The target was glutamine cyclotransferase from Chitinophagaceae.

Target sequence: MNIEFTNSVPEELRNEIVIISGKESVKWSNVEYLVLKDNDTIKKVLQIRFEAHCSPFKDAIIRDNLLAVGHQGHFYLYNFLENINVLVLQVDGYFGHFYINENLFYVTGSDSICCINEKGNLIWKNPNLGVDGILIKRFGDNKIYGSSECDPPSGWQDFVLDITTGKLIND

Starting binder sequence: NLFSSGGYDDYDEAAERLRRKILYTAEIIREEGVDNEDARRVLSDAEIVKRDPDALTFDQLLGAFAAIWDVIREELQ

The predicted pose of the binder on its target:
């Protein structure tokens, strides 16, 4: 089973589209679709409704019965077995990336990291990590290693976080 | 921040911030001597921005922003 972003919807599935963005915004000018496929067979069509193009990044993965999607300003968790919107999270600024480590999701916004479990509960949030960009390099030794953009002249600065609390570790 | 929230306040302001990041990163690329496909894209877009700030579309500015991250990712590896 795999997940793909698409611009087209099969005719036979048009009345079975699932909106995963969770909120019905009266100010959505754009729609993007994902298809859940078993080999070449489309099993489900999902829709994201959004207003603005604020991120060049998007990503989607399947983990068990859970679909994780990062798109524009949001991160979504959707259970496609039970058809439940598990989480609709507006990230700070724009969606950067999400990372999976030991069944937890680490979602980056412009200057924040949210650690979220498979039930959509926030475990911790670091809300003030740089200014405008976060890259997680690796996980190891109960730590998160990465870099955040701290505006010129500081630029990109390395950080190390305690993985259980999300707090900076001073050496 | 690039934007005030997961949505938008002002495309023009966001575009200006993206232009500044492209120009700033291009200076770092030149100073450090980084030479890869993403770095070359950032340098090319910086020259376009210097000549005509409105020459790049917002989607092109976002693409250059993503290239910046790939430059930084390679520096971290």

Every structure and every effect on binding described here was predicted by computation, and none was measured.

## Trial 1: F58Y

The F58Y change was predicted to be roughly neutral for binding. F58, in the binder's third helix, only grazed the target's H53. Tyrosine kept the ring and added a hydroxyl, and it both packed against H53 and hydrogen-bonded to its backbone. Elsewhere, however, the binder's L2 and Y24 lost their hydrogen bonds to the target's D132 and P153, respectively, which may have cancelled the local gain. The starting design remained the incumbent, the best design so far.

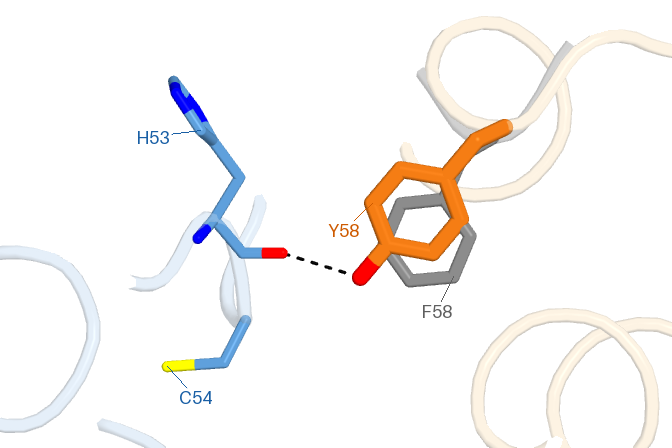
F58Y beside the target's H53 and C54, with the old side chain in gray, the new one in orange and target residues in blue. Dashes in these pictures mark polar contacts in a single prediction; only those that persist from model to model count as bonds in the text.

## Trial 2: G6E

In the prediction, G6E destabilized the complex with the target. Position 6 lay in the binder's N-terminal loop, and neither glycine nor glutamate made a lasting contact there. Farther along the loop, L2 lost its backbone hydrogen bond to the target's D132. Glycine allows backbone shapes that other residues find costly, so the substitution may have disturbed the loop, although the contacts did not establish a cause. G6 was kept.

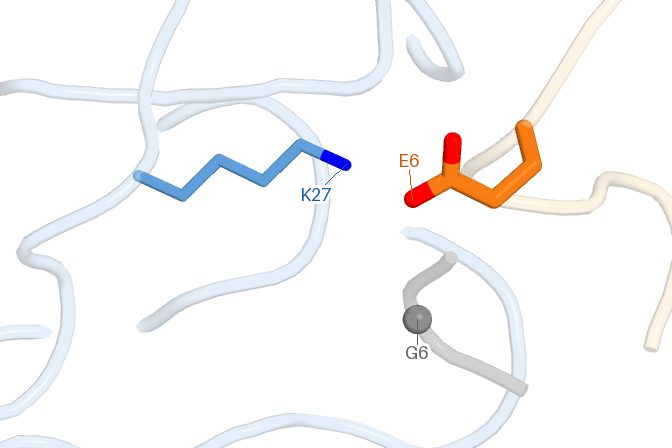
G6E and the target's K27, with the old binder laid onto the new pose.

## Trial 3: L62I

Variant L62I was predicted to be strongly affinity-lowering. L62, in the third helix, had rested against C54 and P56 in a target loop, but the variant could not be placed on the target with confidence. Isoleucine is as large and as hydrophobic as leucine, yet it branches closer to the backbone and is less suited to helices. The result suggested that shape mattered here as well as hydrophobicity. The incumbent retained L62.

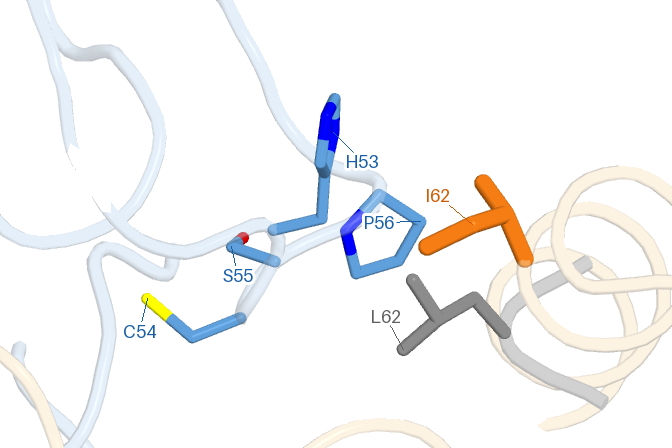
L62I next to the target's H53, C54, S55 and P56.

## Trial 4: I72T

Given I72T, the binder was expected to bind the target far worse. I72, near the end of the third helix, had packed against the target's W156, and with threonine no dependable binding arrangement emerged. Threonine shares isoleucine's branching at the beta carbon, but it is smaller and carries a hydroxyl. That polar group was probably a poor replacement for hydrocarbon against the tryptophan ring. The substitution was discarded.

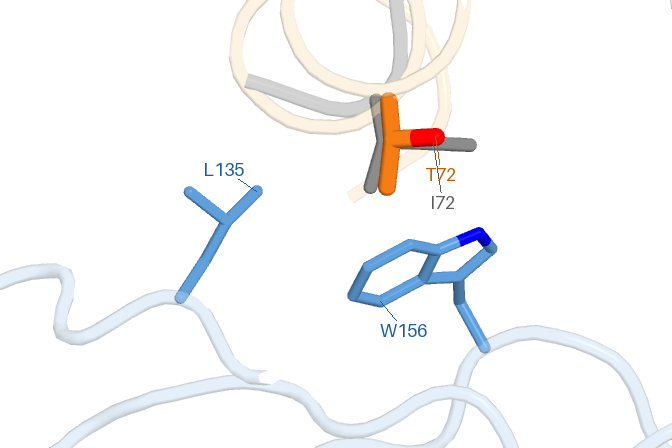
I72T near the target's L135 and W156, with the variant laid onto the earlier design's pose.

## Trial 5: K21P

The K21P change was computed to hurt binding. K21 projected from the binder's first helix into an acidic patch on the target, packing on D132 and forming salt bridges with D132, E149 and D151. The variant's position on the target was uncertain. Proline removes the positive charge and also lacks the backbone NH that a helix uses for hydrogen bonding, so either lost salt bridges or a distorted helix could have been responsible. K21 stayed.

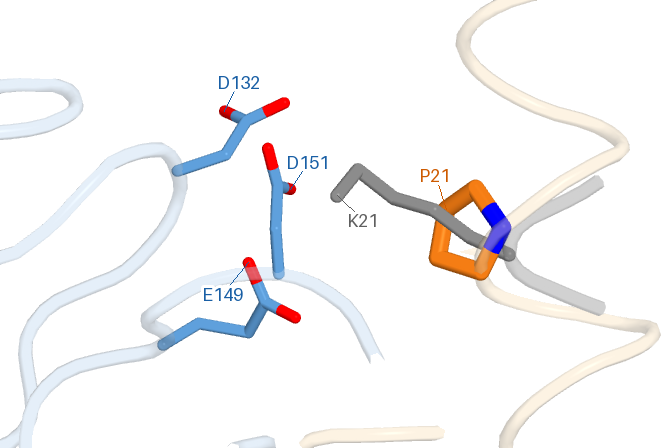
K21P by the target's D132, E149 and D151, with the variant laid onto the earlier design's pose.

## Trial 6: Y24I

As modelled, Y24I severely destabilized the complex. Y24, also in the first helix, had lain against the target's P152 and P153 and hydrogen-bonded to the backbone of P153. The isoleucine variant yielded no reliable model of the bound state. Aromatic rings stack well on proline, and a shorter, branched side chain with neither ring nor hydroxyl probably could not serve this loop in the same way. The starting design was still the incumbent.

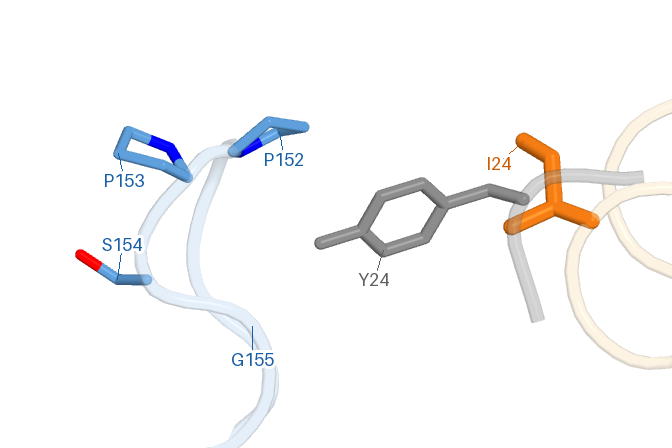
Y24I alongside the target's P152, P153, S154 and G155.

## Trial 7: N1S + I72V

Variant N1S + I72V was predicted to be affinity-enhancing. At the binder's N-terminus, N1 had brushed the target's S110, D111, V131 and D132, and S1 made similarly faint contact with G93, S110 and D132. In the third helix, I72 had packed on the target's W156, whereas V72 packed on both L135 and W156.

Valine is about the size of threonine but wholly nonpolar, which fitted the idea that position 72 needed a hydrocarbon side chain. Because the substitutions arrived together, however, neither could be credited alone. Both were carried forward in the new incumbent.

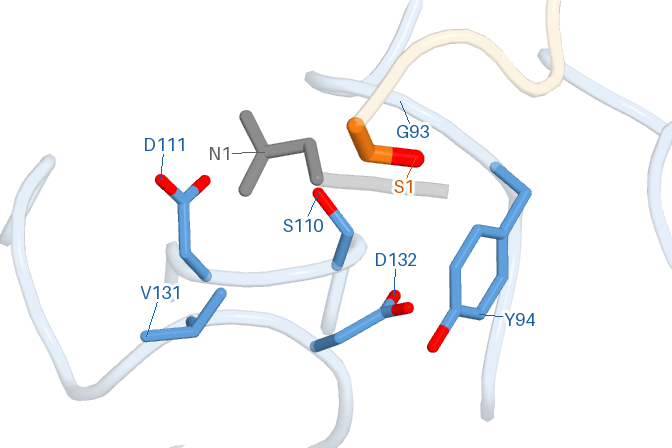
N1S among the target's G93, Y94, S110, D111, V131 and D132.

## Trial 8: F65W

With F65W, the binder was expected to bind the target better. In the incumbent, F65 of the third helix packed on the target's Y94 and D132. W65 hydrogen-bonded to Y94 and packed on D132 and E149, while the binder's Y11 gained a hydrogen bond to the backbone of the target's H53.

Tryptophan offers a broader ring system than phenylalanine, along with an NH that can donate a hydrogen bond. That combination plausibly suited a surface made of tyrosine and acidic residues. F65W joined the incumbent.

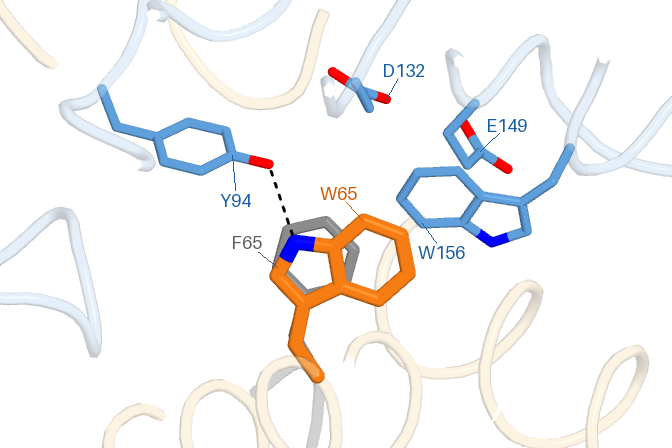
F65W with the target's Y94, D132, E149 and W156.

## Trial 9: L2R

The L2R change made little difference to predicted binding. L2, in the N-terminal loop, had packed on the target's Y94 and D132 and made a backbone hydrogen bond to D132. R2 packed on V131 instead and formed no salt bridge, despite the acidic residues nearby.

Other contacts shifted too. The binder's F3 moved from the target's C54 to D132, W65 exchanged D132 for P56, Y24 reached G155, and K21 stopped packing on E149. The interface seemed to have rearranged without a net benefit, and L2 was retained.

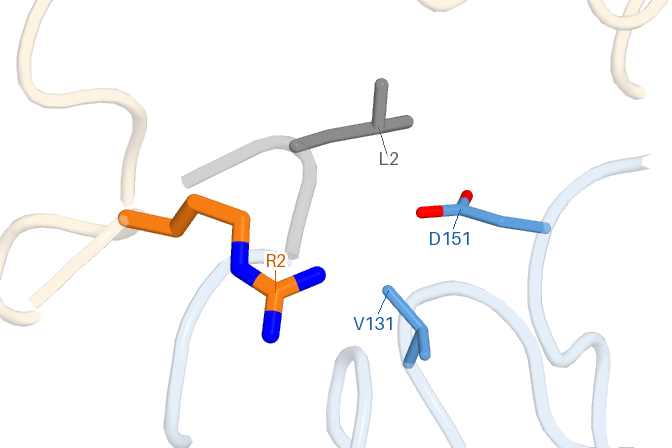
L2R near the target's V131 and D151, with the old binder laid onto the new pose.

## Trial 10: W69L

The computed outcome of W69L was a much less stable complex. W69 extended from the third helix into a largely hydrophobic pocket, touching the target's F57, Y94, G96, H97, G133, I134, L135 and W156. With leucine, the prediction settled on no trustworthy placement of the binder. Leucine preserved hydrophobicity, but it probably lacked the flat surface and reach needed in a pocket lined with several aromatic rings. The incumbent was unchanged.

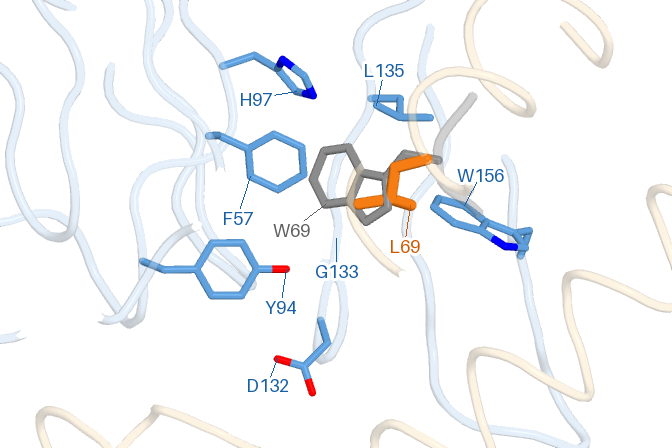
W69L amid the target's F57, Y94, H97, D132, G133, L135 and W156.

## Trial 11: W65H

Variant W65H was modelled as sharply affinity-lowering. The binder's W65 had hydrogen-bonded to the target's Y94 and packed on D132 and E149, and histidine left the bound arrangement in doubt. Histidine also has a ring NH, but it is smaller and more polar than either tryptophan or phenylalanine. Since phenylalanine had worked without any such donor, a large hydrophobic ring appeared to be the basic requirement and the hydrogen bond an extra. W65 was kept.

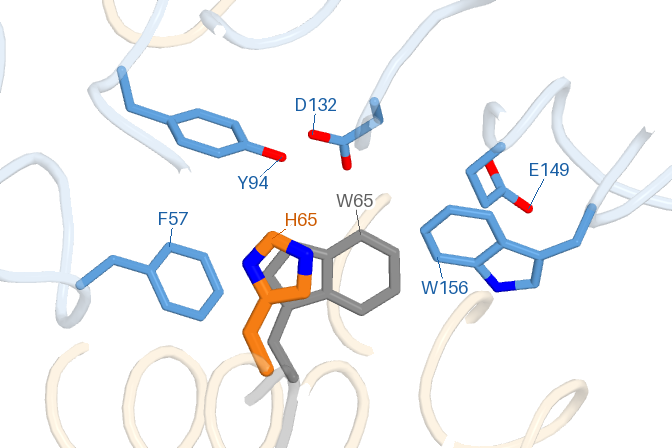
W65H close to the target's F57, Y94, D132, E149 and W156.

## Trial 12: K21H

A binder carrying K21H was expected to bind far worse. In the incumbent, K21 packed on the target's D132, E149 and P152 and paired its charge with D132, E149 and D151. The histidine variant had no well-defined position on the target.

Histidine is shorter than lysine and mostly uncharged at neutral pH. Unlike proline, it leaves the helix's backbone hydrogen bonding possible, so this result pointed more directly to the value of a long, positive side chain. Lysine remained in place.

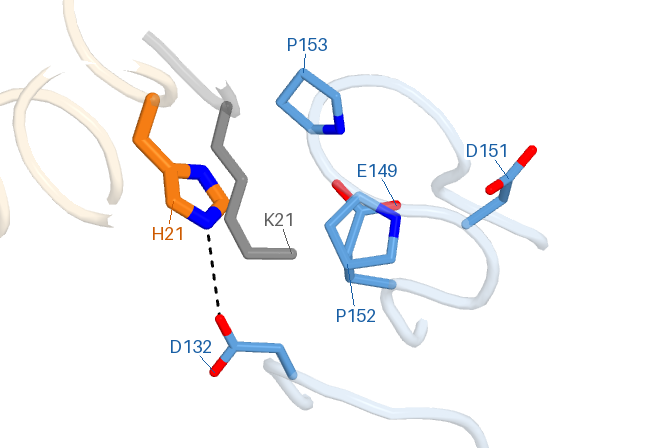
K21H facing the target's D132, E149, D151, P152 and P153.

## Trial 13: V72L

The V72L change was predicted to hurt binding badly. The binder's V72 had packed on the target's L135 and W156, but L72 touched only W156. At a distance, L2 lost both its packing on the target's Y94 and its backbone hydrogen bond to D132, and Y11 lost its bond to H53. Y24 gained packing and a hydrogen bond with the target's E149.

These scattered changes suggested that leucine had shifted the binder's seating. Isoleucine, of equal size, had been tolerated, so the likelier problem was leucine's branching farther from the backbone. The incumbent kept V72.

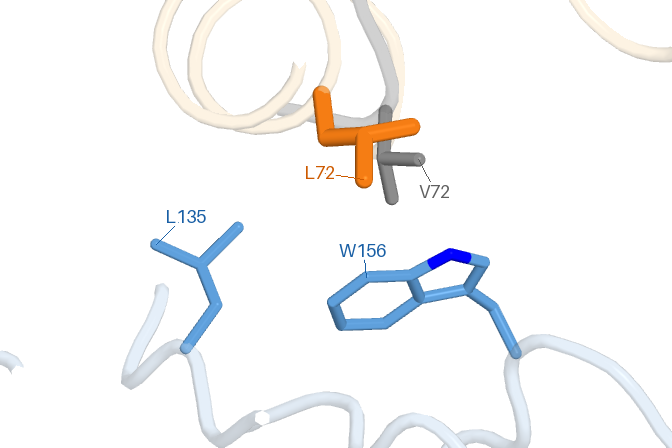
V72L beside the target's L135 and W156.

## Trial 14: Y24M

In the model, Y24M destabilized the complex. Like the binder's original tyrosine, M24 packed on the target's P152 and P153, and it also reached G155, but the hydrogen bond to the P153 backbone was gone. Methionine's long, flexible chain could apparently follow this loop, which may explain why the setback was milder than the earlier one with isoleucine. Both replacements lacked the ring and the hydroxyl, so the contributions of those features could not be separated. Y24 stayed.

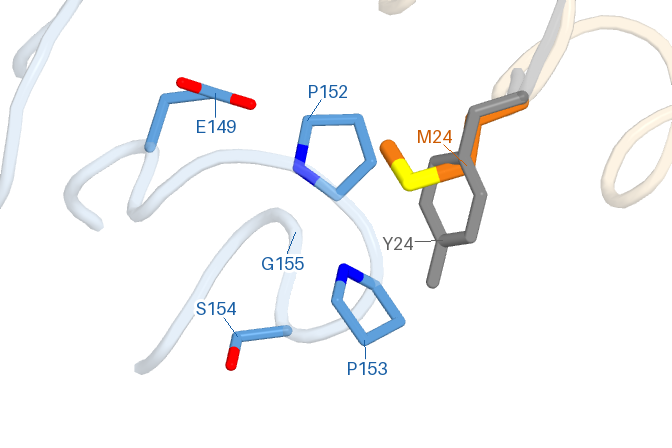
Y24M with the target's E149, P152, P153, S154 and G155.

## Trial 15: W69F

Variant W69F was computed to be affinity-enhancing. F69 preserved tryptophan's packing on the target's F57, H97, G133, L135 and W156, while giving up Y94, G96 and I134. The binder's Y24 additionally came to rest on the target's G155.

The contacts alone did not explain why touching less of the pocket was better. Taken with the leucine result, the outcome suggested that the pocket favored an aromatic ring and accommodated the smaller one more comfortably. W69F was carried into the incumbent.

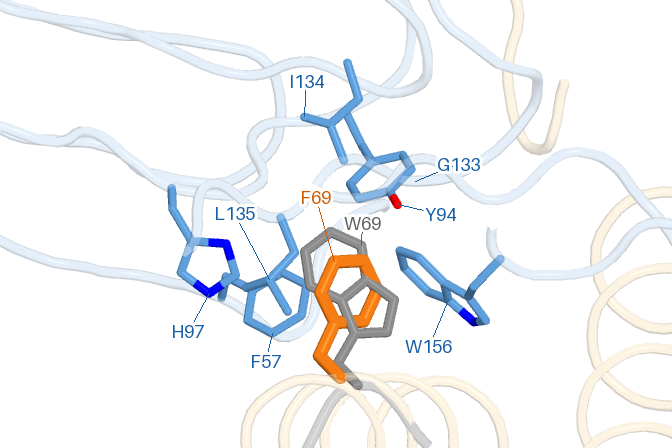
W69F surrounded by the target's F57, Y94, H97, G133, I134, L135 and W156.

## Trial 16: L62E

Given L62E, the binder was predicted to bind the target much worse. Its L62 had packed along the target's C54, S55 and P56, and no convincing bound structure was obtained with glutamate. A carboxylate pressed against this uncharged stretch would probably give up water without finding a compensating charge. Together with the isoleucine result, this suggested that the site favored both leucine's nonpolar character and its shape. The substitution was rejected.

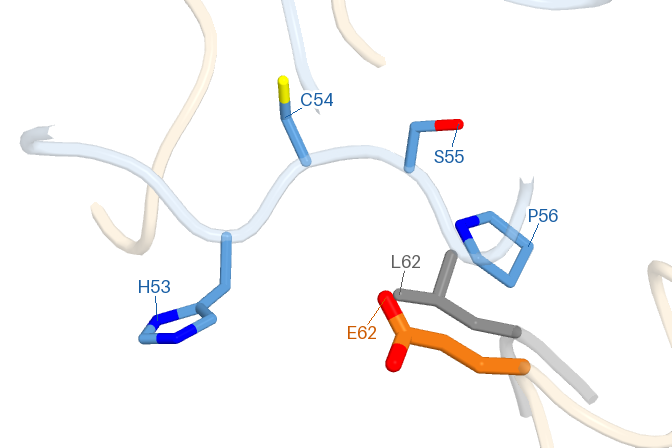
L62E against the target's H53, C54, S55 and P56.

## The final design

The best design overall carried N1S + F65W + W69F + I72V. It was predicted to bind far better than the starting design, and its interface was modelled with confidence.

Final binder sequence: SLFSSGGYDDYDEAAERLRRKILYTAEIIREEGVDNEDARRVLSDAEIVKRDPDALTFDQLLGAWAAIFDVVREELQ

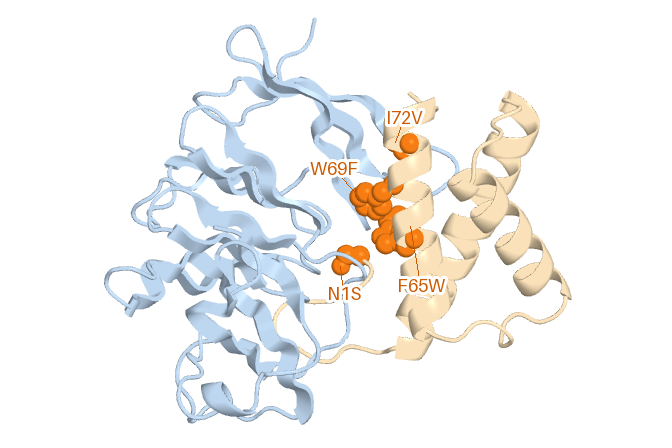
The whole final complex, with the target in pale blue, the binder in pale orange and the side chains that differ from the start as orange spheres.

## What the predictions favored

Along the binder's third helix, the predictions favored closely fitted hydrophobic side chains. Position 62 did best with leucine against the target's C54 to P56, and position 65 with tryptophan, which hydrogen-bonded to the target's Y94. Position 69 needed an aromatic ring, preferably phenylalanine, in the pocket formed by the target's F57, H97, L135 and W156. Position 72 suited a nonpolar, beta-branched residue against L135 and W156, with valine in the best design.

On the first helix, they favored lysine at position 21 for the target's acidic D132, E149 and D151, and tyrosine at position 24 for its P152 and P153. The final model also had salt bridges from the binder's R17 to D132 and D151, and hydrogen bonds from Y11 and D59 to the target's H53 and from R73 to H97, though these positions were never varied. Positions 2 and 58 tolerated the substitutions tried, while position 6 did better with glycine than glutamate.

The predictions argued against removing the charge at 21, removing the rings at 24 or 69, and putting histidine at 65, glutamate at 62 or threonine at 72. They also warned against treating similar hydrophobic residues as interchangeable: isoleucine at 62 and leucine at 72 each brought a large predicted loss of binding.